The target is a DUF1330 domain-containing protein from Rhodobacterales.

Target sequence: MPTTPLALTSLRPGGEDALHRYLEVVSPLMQTAGARLINRYEVKRTLSGSDLPEVVSIIEYPDTEAVRRVFEAAEYLALAPVREAAFQRYDICVLED

Starting binder: NKKKAKKEFKKLFEDFFNEFKELKKDPNYSAEDLKRLIERLEERLEDLVKRVGGDDFQFYKWQILTLLQAIKKEKRRKEQ

Structure prediction before any mutation:
């Protein structure tokens, strides 16, 4: 039963080295788990609110176990300080059907 | 063939990531330098996707789009 997280992200200025390290670790994890990028949208402008994400991403995983294989992987959990250095906003949730 | 395409995506990312880092070390770099870097990376990505298709390489493409996001963000910062 496919599961589709929604990711809301903004890059931290000057965090490019951390971003590089994050992508090197996370991309193969997502690939191996069978993740599929459904859509990636760059936010063009704010109509209402503040501190909105720069990017909204919709990624489909084959099932809930695949999501856990990425987000509970030791490699992913160890990235917490790297993730903080790379992103000023990093929010991911699973949406209700 | 897929192994070669993966190497091409990885090299594209690394080459432009390194160019971006080196450009920022230049005390005189400009928003125009970043604009040219963006345009070159967009052209190279488009060419690569055309040649090999994008479906099998979604996360390699995603990495490059994220690098573009970072360069575009720096360009906007320089323009302010």
């Amino acid at each position: 039963m496919p599961t589709t997280p929604l990711a809301l992200t903004s890059l931290r200025p000057g965090g490019e080295d951390a971003l590089h390290r994050y992508l090197e670790v996370v991309s193969p994890l997502m690939q191996t788990a069978g993740a599929r990028l459904i859509n990636r949208y760059e936010v063009k402008r704010t109509l209402s609110g503040s501190d909105l994400p720069e990017v909204v991403s919709i990624i489909e995983y084959p099932d809930t176990e695949a999501v856990r294989r990425v987000f509970e992987a030791a490699e992913y959990l160890a990235l917490a300080p790297v993730r903080e250095a790379a992103f000023q906003r990093y929010d991911i949730c699973v949406l209700e059907d | 063939n897929k192994k070669k395409a993966k190497k091409e995506f990885k090299k594209l990312f690394e080459d432009f990531f390194n160019e971006f880092k080196e450009l920022k070390k230049d005390p005189n770099y400009s928003a125009e330098d970043l604009k040219r870097l963006i345009e070159r990376l967009e052209e190279r990505l488009e060419d690569l996707v055309k040649r090999v298709g994008g479906d099998d390489f979604q996360f390699y493409k995603w990495q490059i789009l994220t690098l573009l996001q970072a360069i575009k963000k720096e360009k906007r910062r320089k323009e302010q």

All structures and outcomes here are computed predictions, not measurements, and real binding may differ.

## Step 1: Both helices

The binder receives F13Y, F17D, K24S and F59L. On its first helix, F13 packs against target H20 and L23, F17 against E16 and H20, and K24 forms a salt bridge with E16. On its third, F59 covers target M30, Q31, A35 and R36.

Predicted binding is sharply reduced, and the starting design remains the incumbent. Although D17 hydrogen-bonds to target H20, Y13 keeps only L23, L59 keeps only M30 and Q31, and S24 loses contact. Thinner packing on both helices probably contributes.

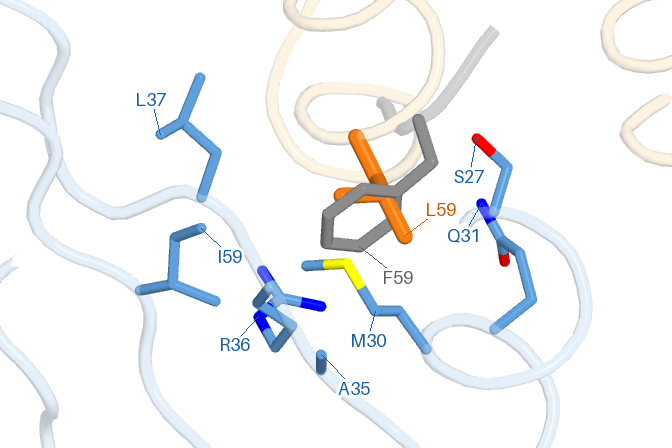
F59L near target M30, Q31, A35 and R36, with the old side chain gray, the new one orange and target residues blue. The close-ups each come from a single predicted structure, whose polar contacts are dashed; the text follows the consensus of the predictions, so the two can differ.

## Step 2: Positions 14, 24 and 60

The changes are E14V, K24H and Y60F. Binder E14 hydrogen-bonds to target H20, close to the like-charged E24, while K24 pairs with target E16 and Y60 grazes Q31.

This variant scores far below the incumbent. Neither V14 nor H24 holds a steady contact, and F60 behaves like the tyrosine. Two polar links disappear with nothing in exchange, which may explain the drop.

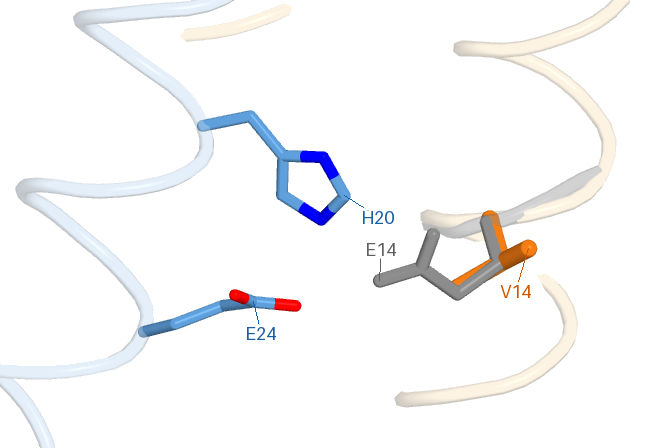
E14V beside target H20 and E24.

## Step 3: Around target Q31

K6I, F57A and F59M come together. Binder K6 and the loop residue F57 have no stable contacts, while F59 lies on the target patch around M30.

Predicted binding is improved, and this becomes the incumbent. M59 retains the ring's partners, adds target S27, L37 and I59, and hydrogen-bonds to Q31 through its backbone, as binder D56 and Q58 now do. I6 and A57 only brush Q31. Flexible methionine may follow this surface better than phenylalanine or the branched leucine, though its effect is not isolated.

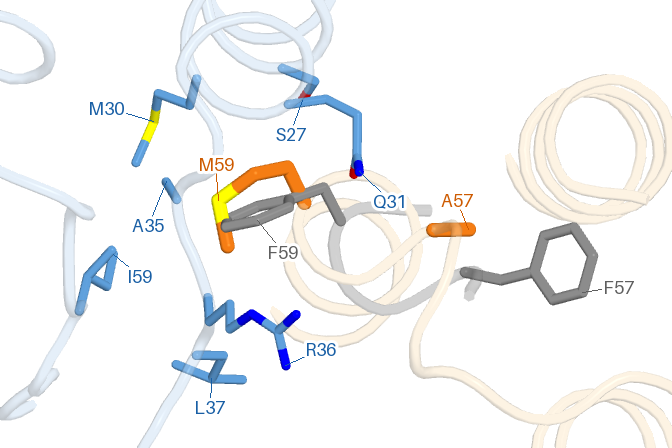
F59M and F57A with target S27, M30, Q31, L37 and I59.

## Step 4: Acid length and ring swaps

This step tries E14D, F17I, D56E and Y60H. Binder E14 bonds to target H20, F17 rests on E16 and H20, D56's backbone bonds to Q31, and Y60 now lies across S27, P28 and Q31.

The set is predicted to destabilize the complex greatly and is dropped. H60 keeps the same partners, but D14 loses target H20 while staying near E24, I17 loses E16, and E56 loses its hydrogen bond. Aspartate seems to keep glutamate's repulsion without its reach.

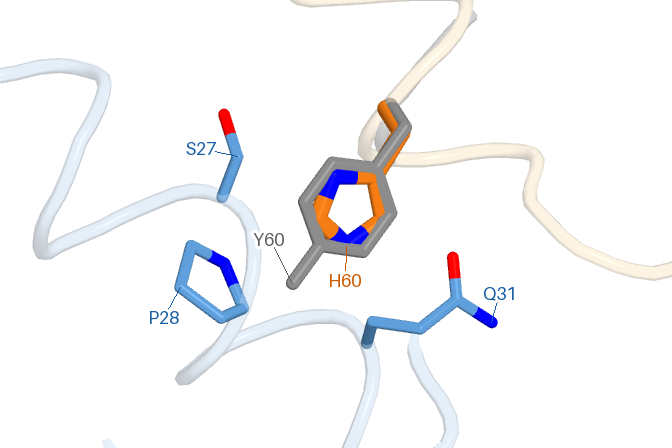
Y60H over target S27, P28 and Q31.

## Step 5: Positions 6, 14 and 57

Next are I6K, E14F and A57G. Binder I6 and A57 lightly touch target Q31, and E14 engages H20.

The incumbent is far superior by the score. K6 and F14 find no steady partner, and although G57 still skims target Q31, its neighbor D56 no longer bonds there. Phenylalanine cannot replace the hydrogen bond to target H20, and glycine may loosen the loop.

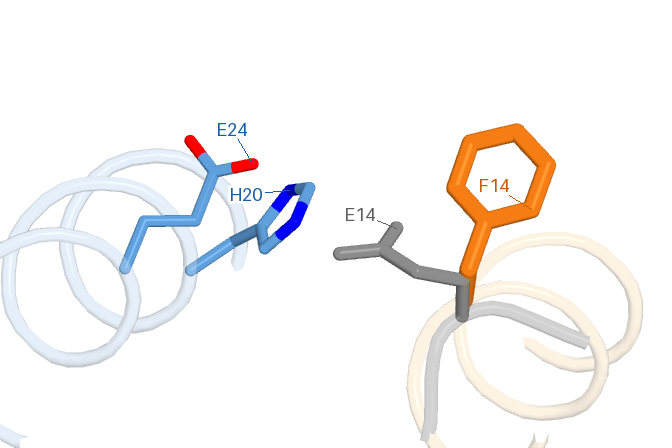
E14F next to target H20 and E24.

## Step 6: Moving charges

The binder takes I6K, E14Q, A70R and K72E. I6 brushes target Q31, E14 bonds to H20, A70 barely meets L11 and L19, and K72 forms a salt bridge with E42.

Predicted binding falls steeply, so the incumbent stays. Q14 preserves the bond to target H20, and R70 packs on L11 and pairs with E16, but K6 and E72 are left without contacts. Reversing the charge near target E42 may hurt, though the contacts give no clear cause.

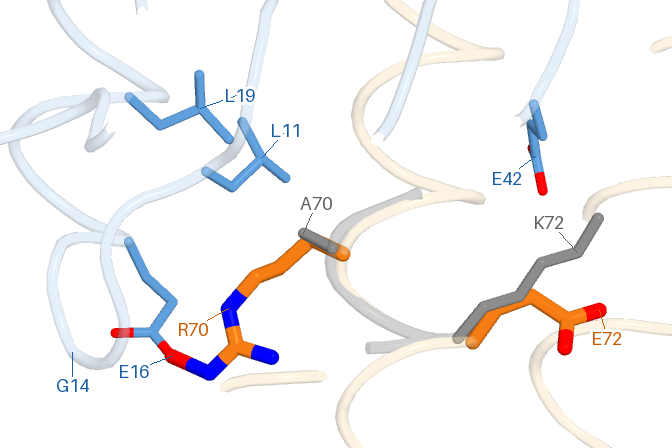
A70R and K72E with target L11, E16, L19 and E42.

## Step 7: The third helix

The changes are Q58S, W62Q and Q63M. Binder Q58 bonds to target Q31 and the L37 backbone, W62 packs against L23, V26, M30 and L37, and Q63 touches L23 and bonds to S27.

The trio is predicted to boost binding and is carried forward. S58 keeps both hydrogen bonds with a smaller side chain. Q62 retains target L37 and adds bonds to R40 and S57, while M63 packs on L23 and S27. The likely gain is a better match, with an amide facing polar strand residues and methionine against the target's helix.

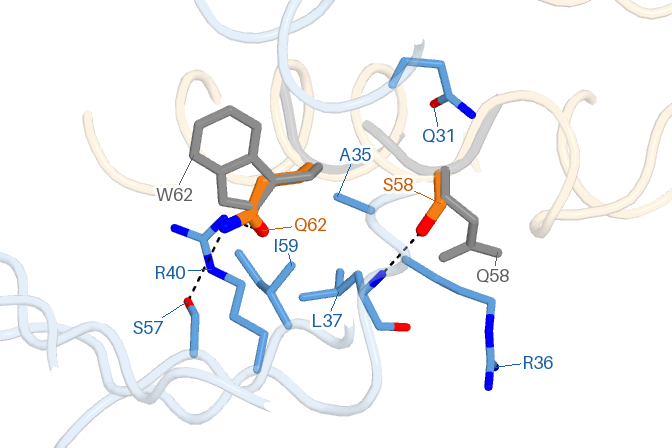
W62Q and Q58S near target Q31, L37, R40 and S57.

## Step 8: Positions 14, 17, 63 and 73

E14K, F17M, M63I and K73A are tested. Binder E14 contacts target H20, F17 meets E16 and H20, and M63 covers L23 and S27. K73 bonds to the target L11 backbone, touches P13 and pairs with E54.

The result is far inferior by the score and is discarded. I63 keeps its partners and M17 trades target E16 for L19, but K14 and A73 both lose contact. Removing two polar anchors is the likeliest cost.

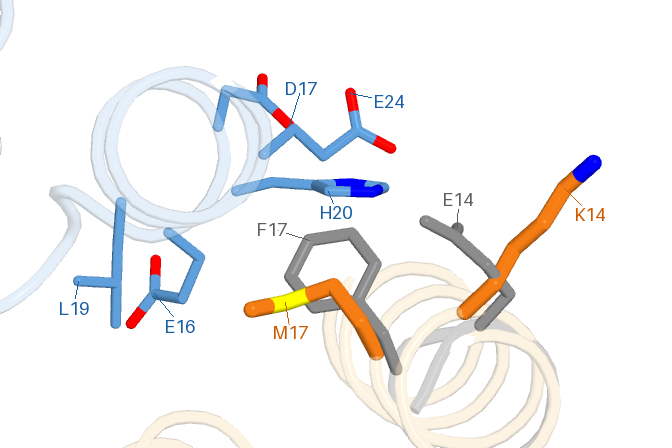
F17M and E14K facing target E16, L19, H20 and E24.

## Step 9: Positions 2, 8, 60 and 71

This step makes K2Q, E8L, Y60M and I71F. Among the old binder residues, only Y60 has steady target contacts, with S27, P28 and Q31.

The variant scores above the incumbent and replaces it. M60 keeps those partners and adds a backbone bond to target Q31, Q2 bonds to that residue's backbone, and I6 now packs against it. L8 and F71 make no steady contact. Enclosing target Q31 more closely may be the benefit, and it comes despite binder K24 losing its salt bridge.

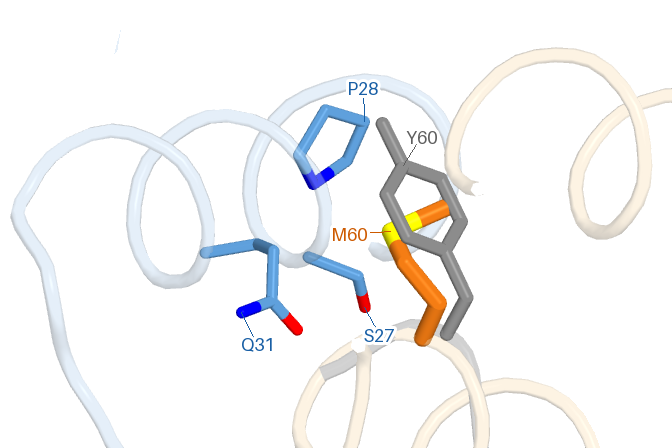
Y60M against target S27, P28 and Q31.

## Step 10: Positions 20, 58 and 73

The binder receives F20I, S58D and K73L. F20 packs on target E16, S58 bonds to Q31 and L37, and K73 links L11 and E54.

Predicted binding is reduced, leaving the incumbent in place. D58 preserves serine's bonds, but I20 loses contact, L73 only grazes its partners, and binder Q62 stops bonding to target R40. Leucine offers neither a charge nor a side-chain hydrogen bond, which probably matters beside target E54.

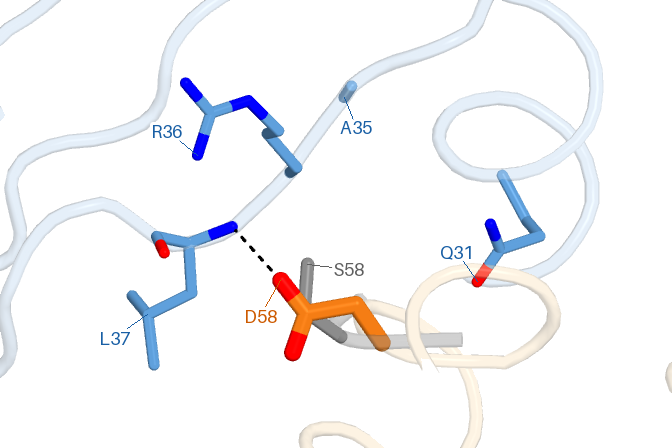
S58D alongside target Q31, A35, R36 and L37.

## Step 11: Along the third helix

M63N, T66R and K73H come next. Binder M63 and T66 flank target L23, also touching S27 and L19 respectively, while K73 pairs with E54.

The variant scores far below the incumbent and is set aside. No reliable bound arrangement is predicted, so its contacts cannot be read. Plausibly, asparagine suits the leucine surface poorly, and arginine is too large or is repelled by target R40.

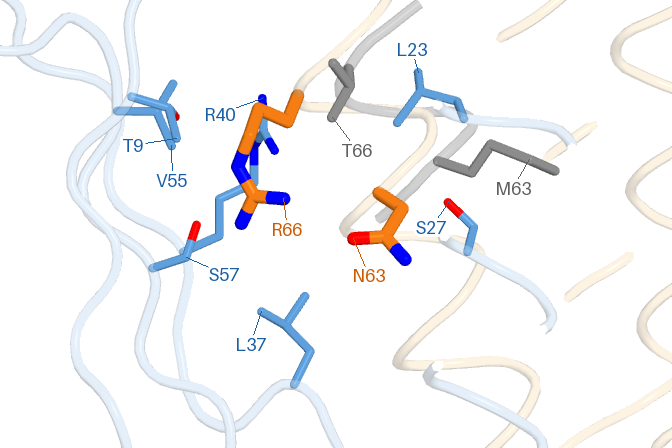
T66R and M63N laid onto the earlier design's pose, near target L23, S27 and R40.

## Step 12: Positions 6, 60 and 70

The changes are I6L, M60K and A70Q. Binder I6 and M60 both pack on target Q31, with M60 also covering S27 and P28. A70 skims target L11, E16 and L19.

They are predicted to diminish binding greatly and are not kept. Q70 packs on target L11 and E16, but L6 disengages, K60 barely reaches Q31, and binder Q2 lets go too. The cluster around target Q31 apparently depends on residues that support one another.

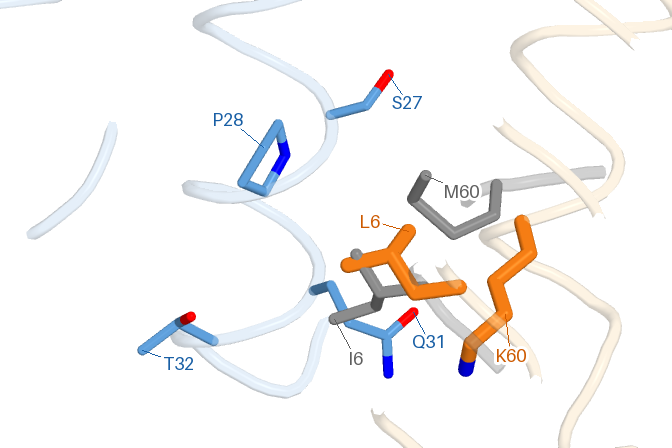
M60K and I6L near target S27, P28, Q31 and T32.

## Step 13: Polar positions on both helices

This step combines E14F, K21Q, T66E and Q69E. Binder E14 bonds to target H20, K21 pairs with D17, T66 packs on L19 and L23, and Q69 touches L11 and bonds to R40 and E54.

Predicted binding is much reduced, and the incumbent holds. F14 only packs on target H20, Q21 hydrogen-bonds to D17, and E66 pairs with R40 but leaves L19. E69 loses both hydrogen bonds and sits near target E42 and E54, where repulsion may outweigh the new salt bridge.

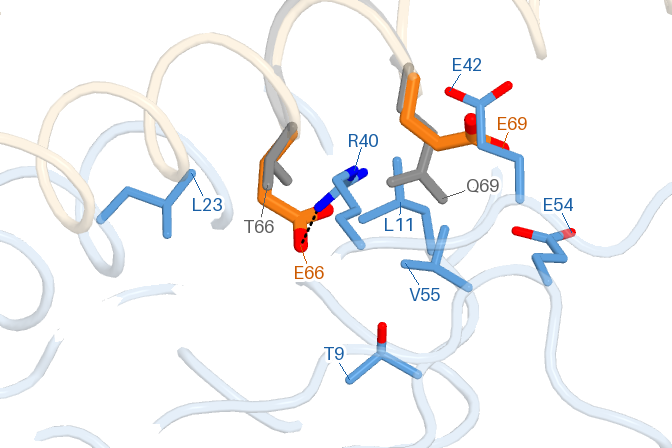
Q69E and T66E among target L23, R40, E42 and E54.

## Step 14: Positions 6, 13 and 70

I6L, F13L and A70K are introduced. Binder I6 rests on target Q31, F13 spans H20, L23 and E24, and A70 lightly touches L11, E16 and L19.

By the score, this design is far inferior and is dropped. L6 shifts to target P28, L13 keeps the same partners, and K70 gains packing, a bond to the R12 backbone and a salt bridge with E16. Yet binder E14 loses target H20, so the substitutions may nudge the first helix out of position.

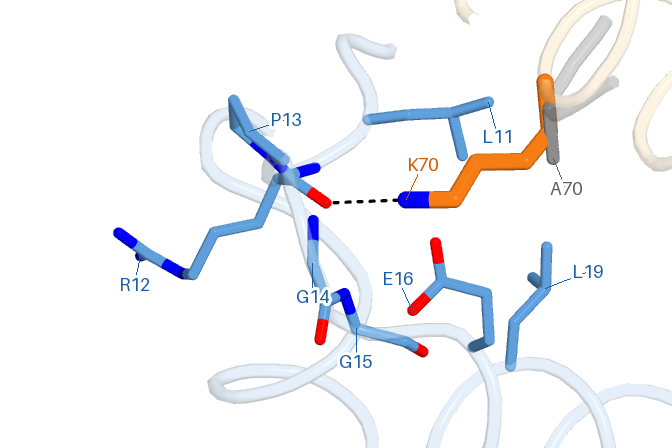
A70K beside target L11, R12, E16 and L19.

## Step 15: Positions 2, 58 and 62

The binder takes Q2K, S58F and Q62W. Q2 bonds to target Q31, S58 to Q31 and L37, and Q62 to R40 and S57.

The combination is predicted to destabilize the complex severely, so the incumbent remains. W62 packs on target L23, M30 and L37, but K2 detaches and F58 makes only glancing contact. All three positions lose their hydrogen bonds, and the added bulk apparently cannot compensate.

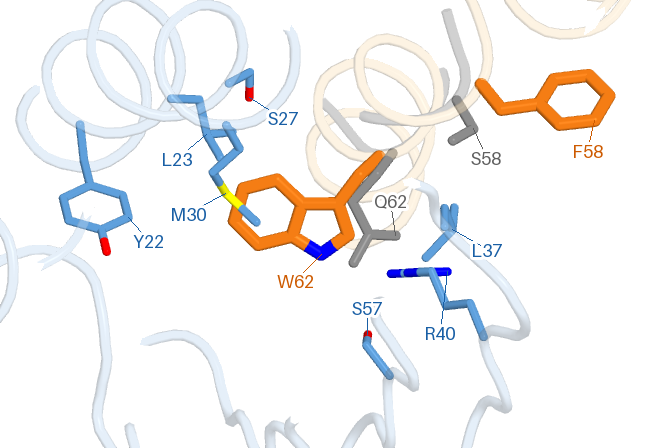
Q62W and S58F with target L23, M30, L37, R40 and S57.

## Step 16: The loop and the third helix

The changes are D55F, K73H and E74R. Binder D55 grazes target R36, K73 holds L11 and E54, and E74 lies near the like-charged E16.

Predicted binding drops substantially, and none is kept. F55 packs on target Q31, R74 finds no partner, and H73 barely reaches E54. Shorter and mostly uncharged, histidine is probably a poor substitute for this lysine.

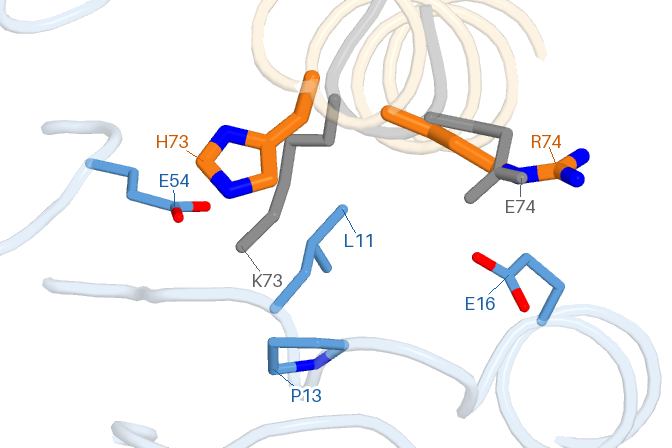
K73H and E74R near target L11, P13, E16 and E54.

## Step 17: Facing the target's strands

S58Y, Q62D and Q69F are tried together. Binder S58 bonds to target Q31 and L37, Q62 to R40 and S57, and Q69 to R40 and E54.

The variant scores below the incumbent, which stays. Y58 only brushes target Q31, D62 pairs with R40 but loses S57, and F69 packs on L11, E42, E54 and V55 without hydrogen bonding. This partly charged surface seems to prefer amides that can both donate and accept bonds.

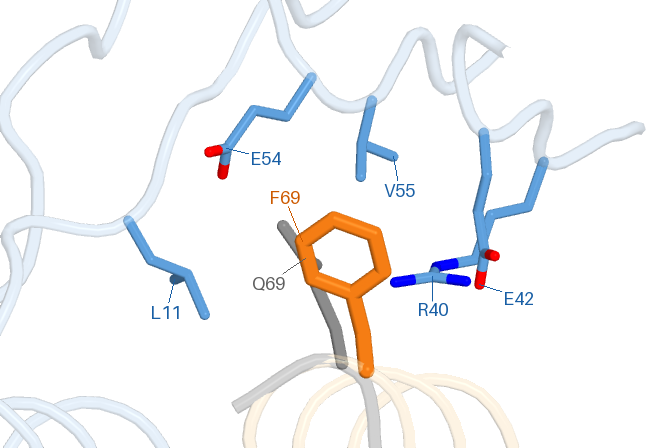
Q69F among target L11, R40, E42, E54 and V55.

## Step 18: Positions 59, 62 and 65

This step makes M59W, Q62I and L65T. Binder M59 packs against target M30, Q31, A35, L37 and I59, Q62 bonds to R40 and S57, and L65 rests on R40.

Predicted binding is greatly diminished, and the changes are rejected. T65 keeps target R40, I62 packs on L37 and I59 without hydrogen bonds, and W59 retains only Q31. Tryptophan is probably too bulky for the space methionine fills.

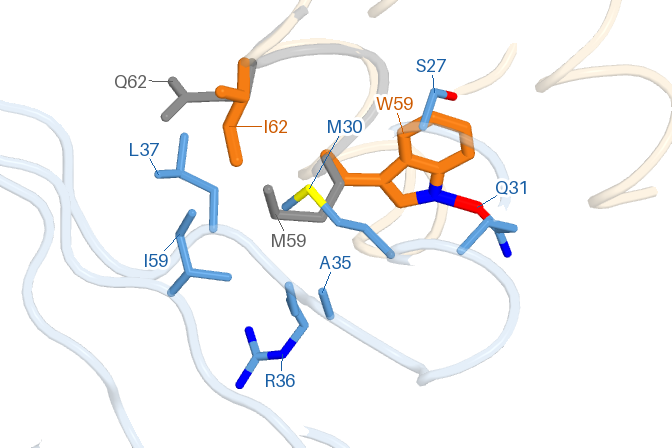
M59W and Q62I near target M30, Q31, L37 and I59.

## What this target wants

The best design comes from step 9, combines the changes of steps 3, 7 and 9, and scores far above the start with a confidently predicted interface.

Final binder: NQKKAIKLFKKLFEDFFNEFKELKKDPNYSAEDLKRLIERLEERLEDLVKRVGGDDASMMKQMILTLLQAFKKEKRRKEQ

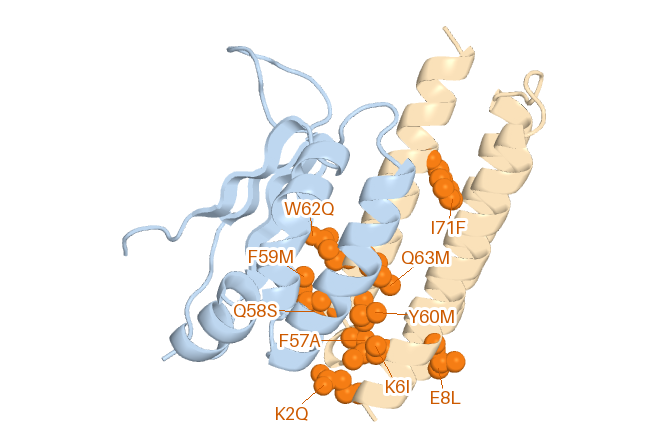
The final complex, with the target pale blue, the binder pale orange and side chains that differ from the start as orange spheres.

Every step changes several residues, so preferences at single positions are inferences. The predictions favor flexible hydrophobic side chains in the binder's third helix: M59 against target M30, L37 and I59, M60 over S27 and P28, and M63 with the small T66 against L23. They also favor surrounding target Q31 with binder Q2, I6 and backbone hydrogen bonds from positions 56, 58, 59 and 60.

Toward the target's strands, the predictions favor polar partners: a compact S58 at the L37 backbone, Q62 and Q69 for R40, S57 and E54, and the long, positive K73 for E54 and the L11 backbone. On the binder's first helix, they favor F13, F17 and F20 along the target helix carrying E16 and H20, with E14 bonding to H20 and K21 pairing with D17.

The predictions argue against aromatic bulk at binder position 58, tryptophan at 59 or 62, lysine at 60, an acid at 69 and enlarging A70. Every variant replacing E14 or K73 scores lower, and an extra salt bridge does not rescue designs that give up existing packing and hydrogen bonds.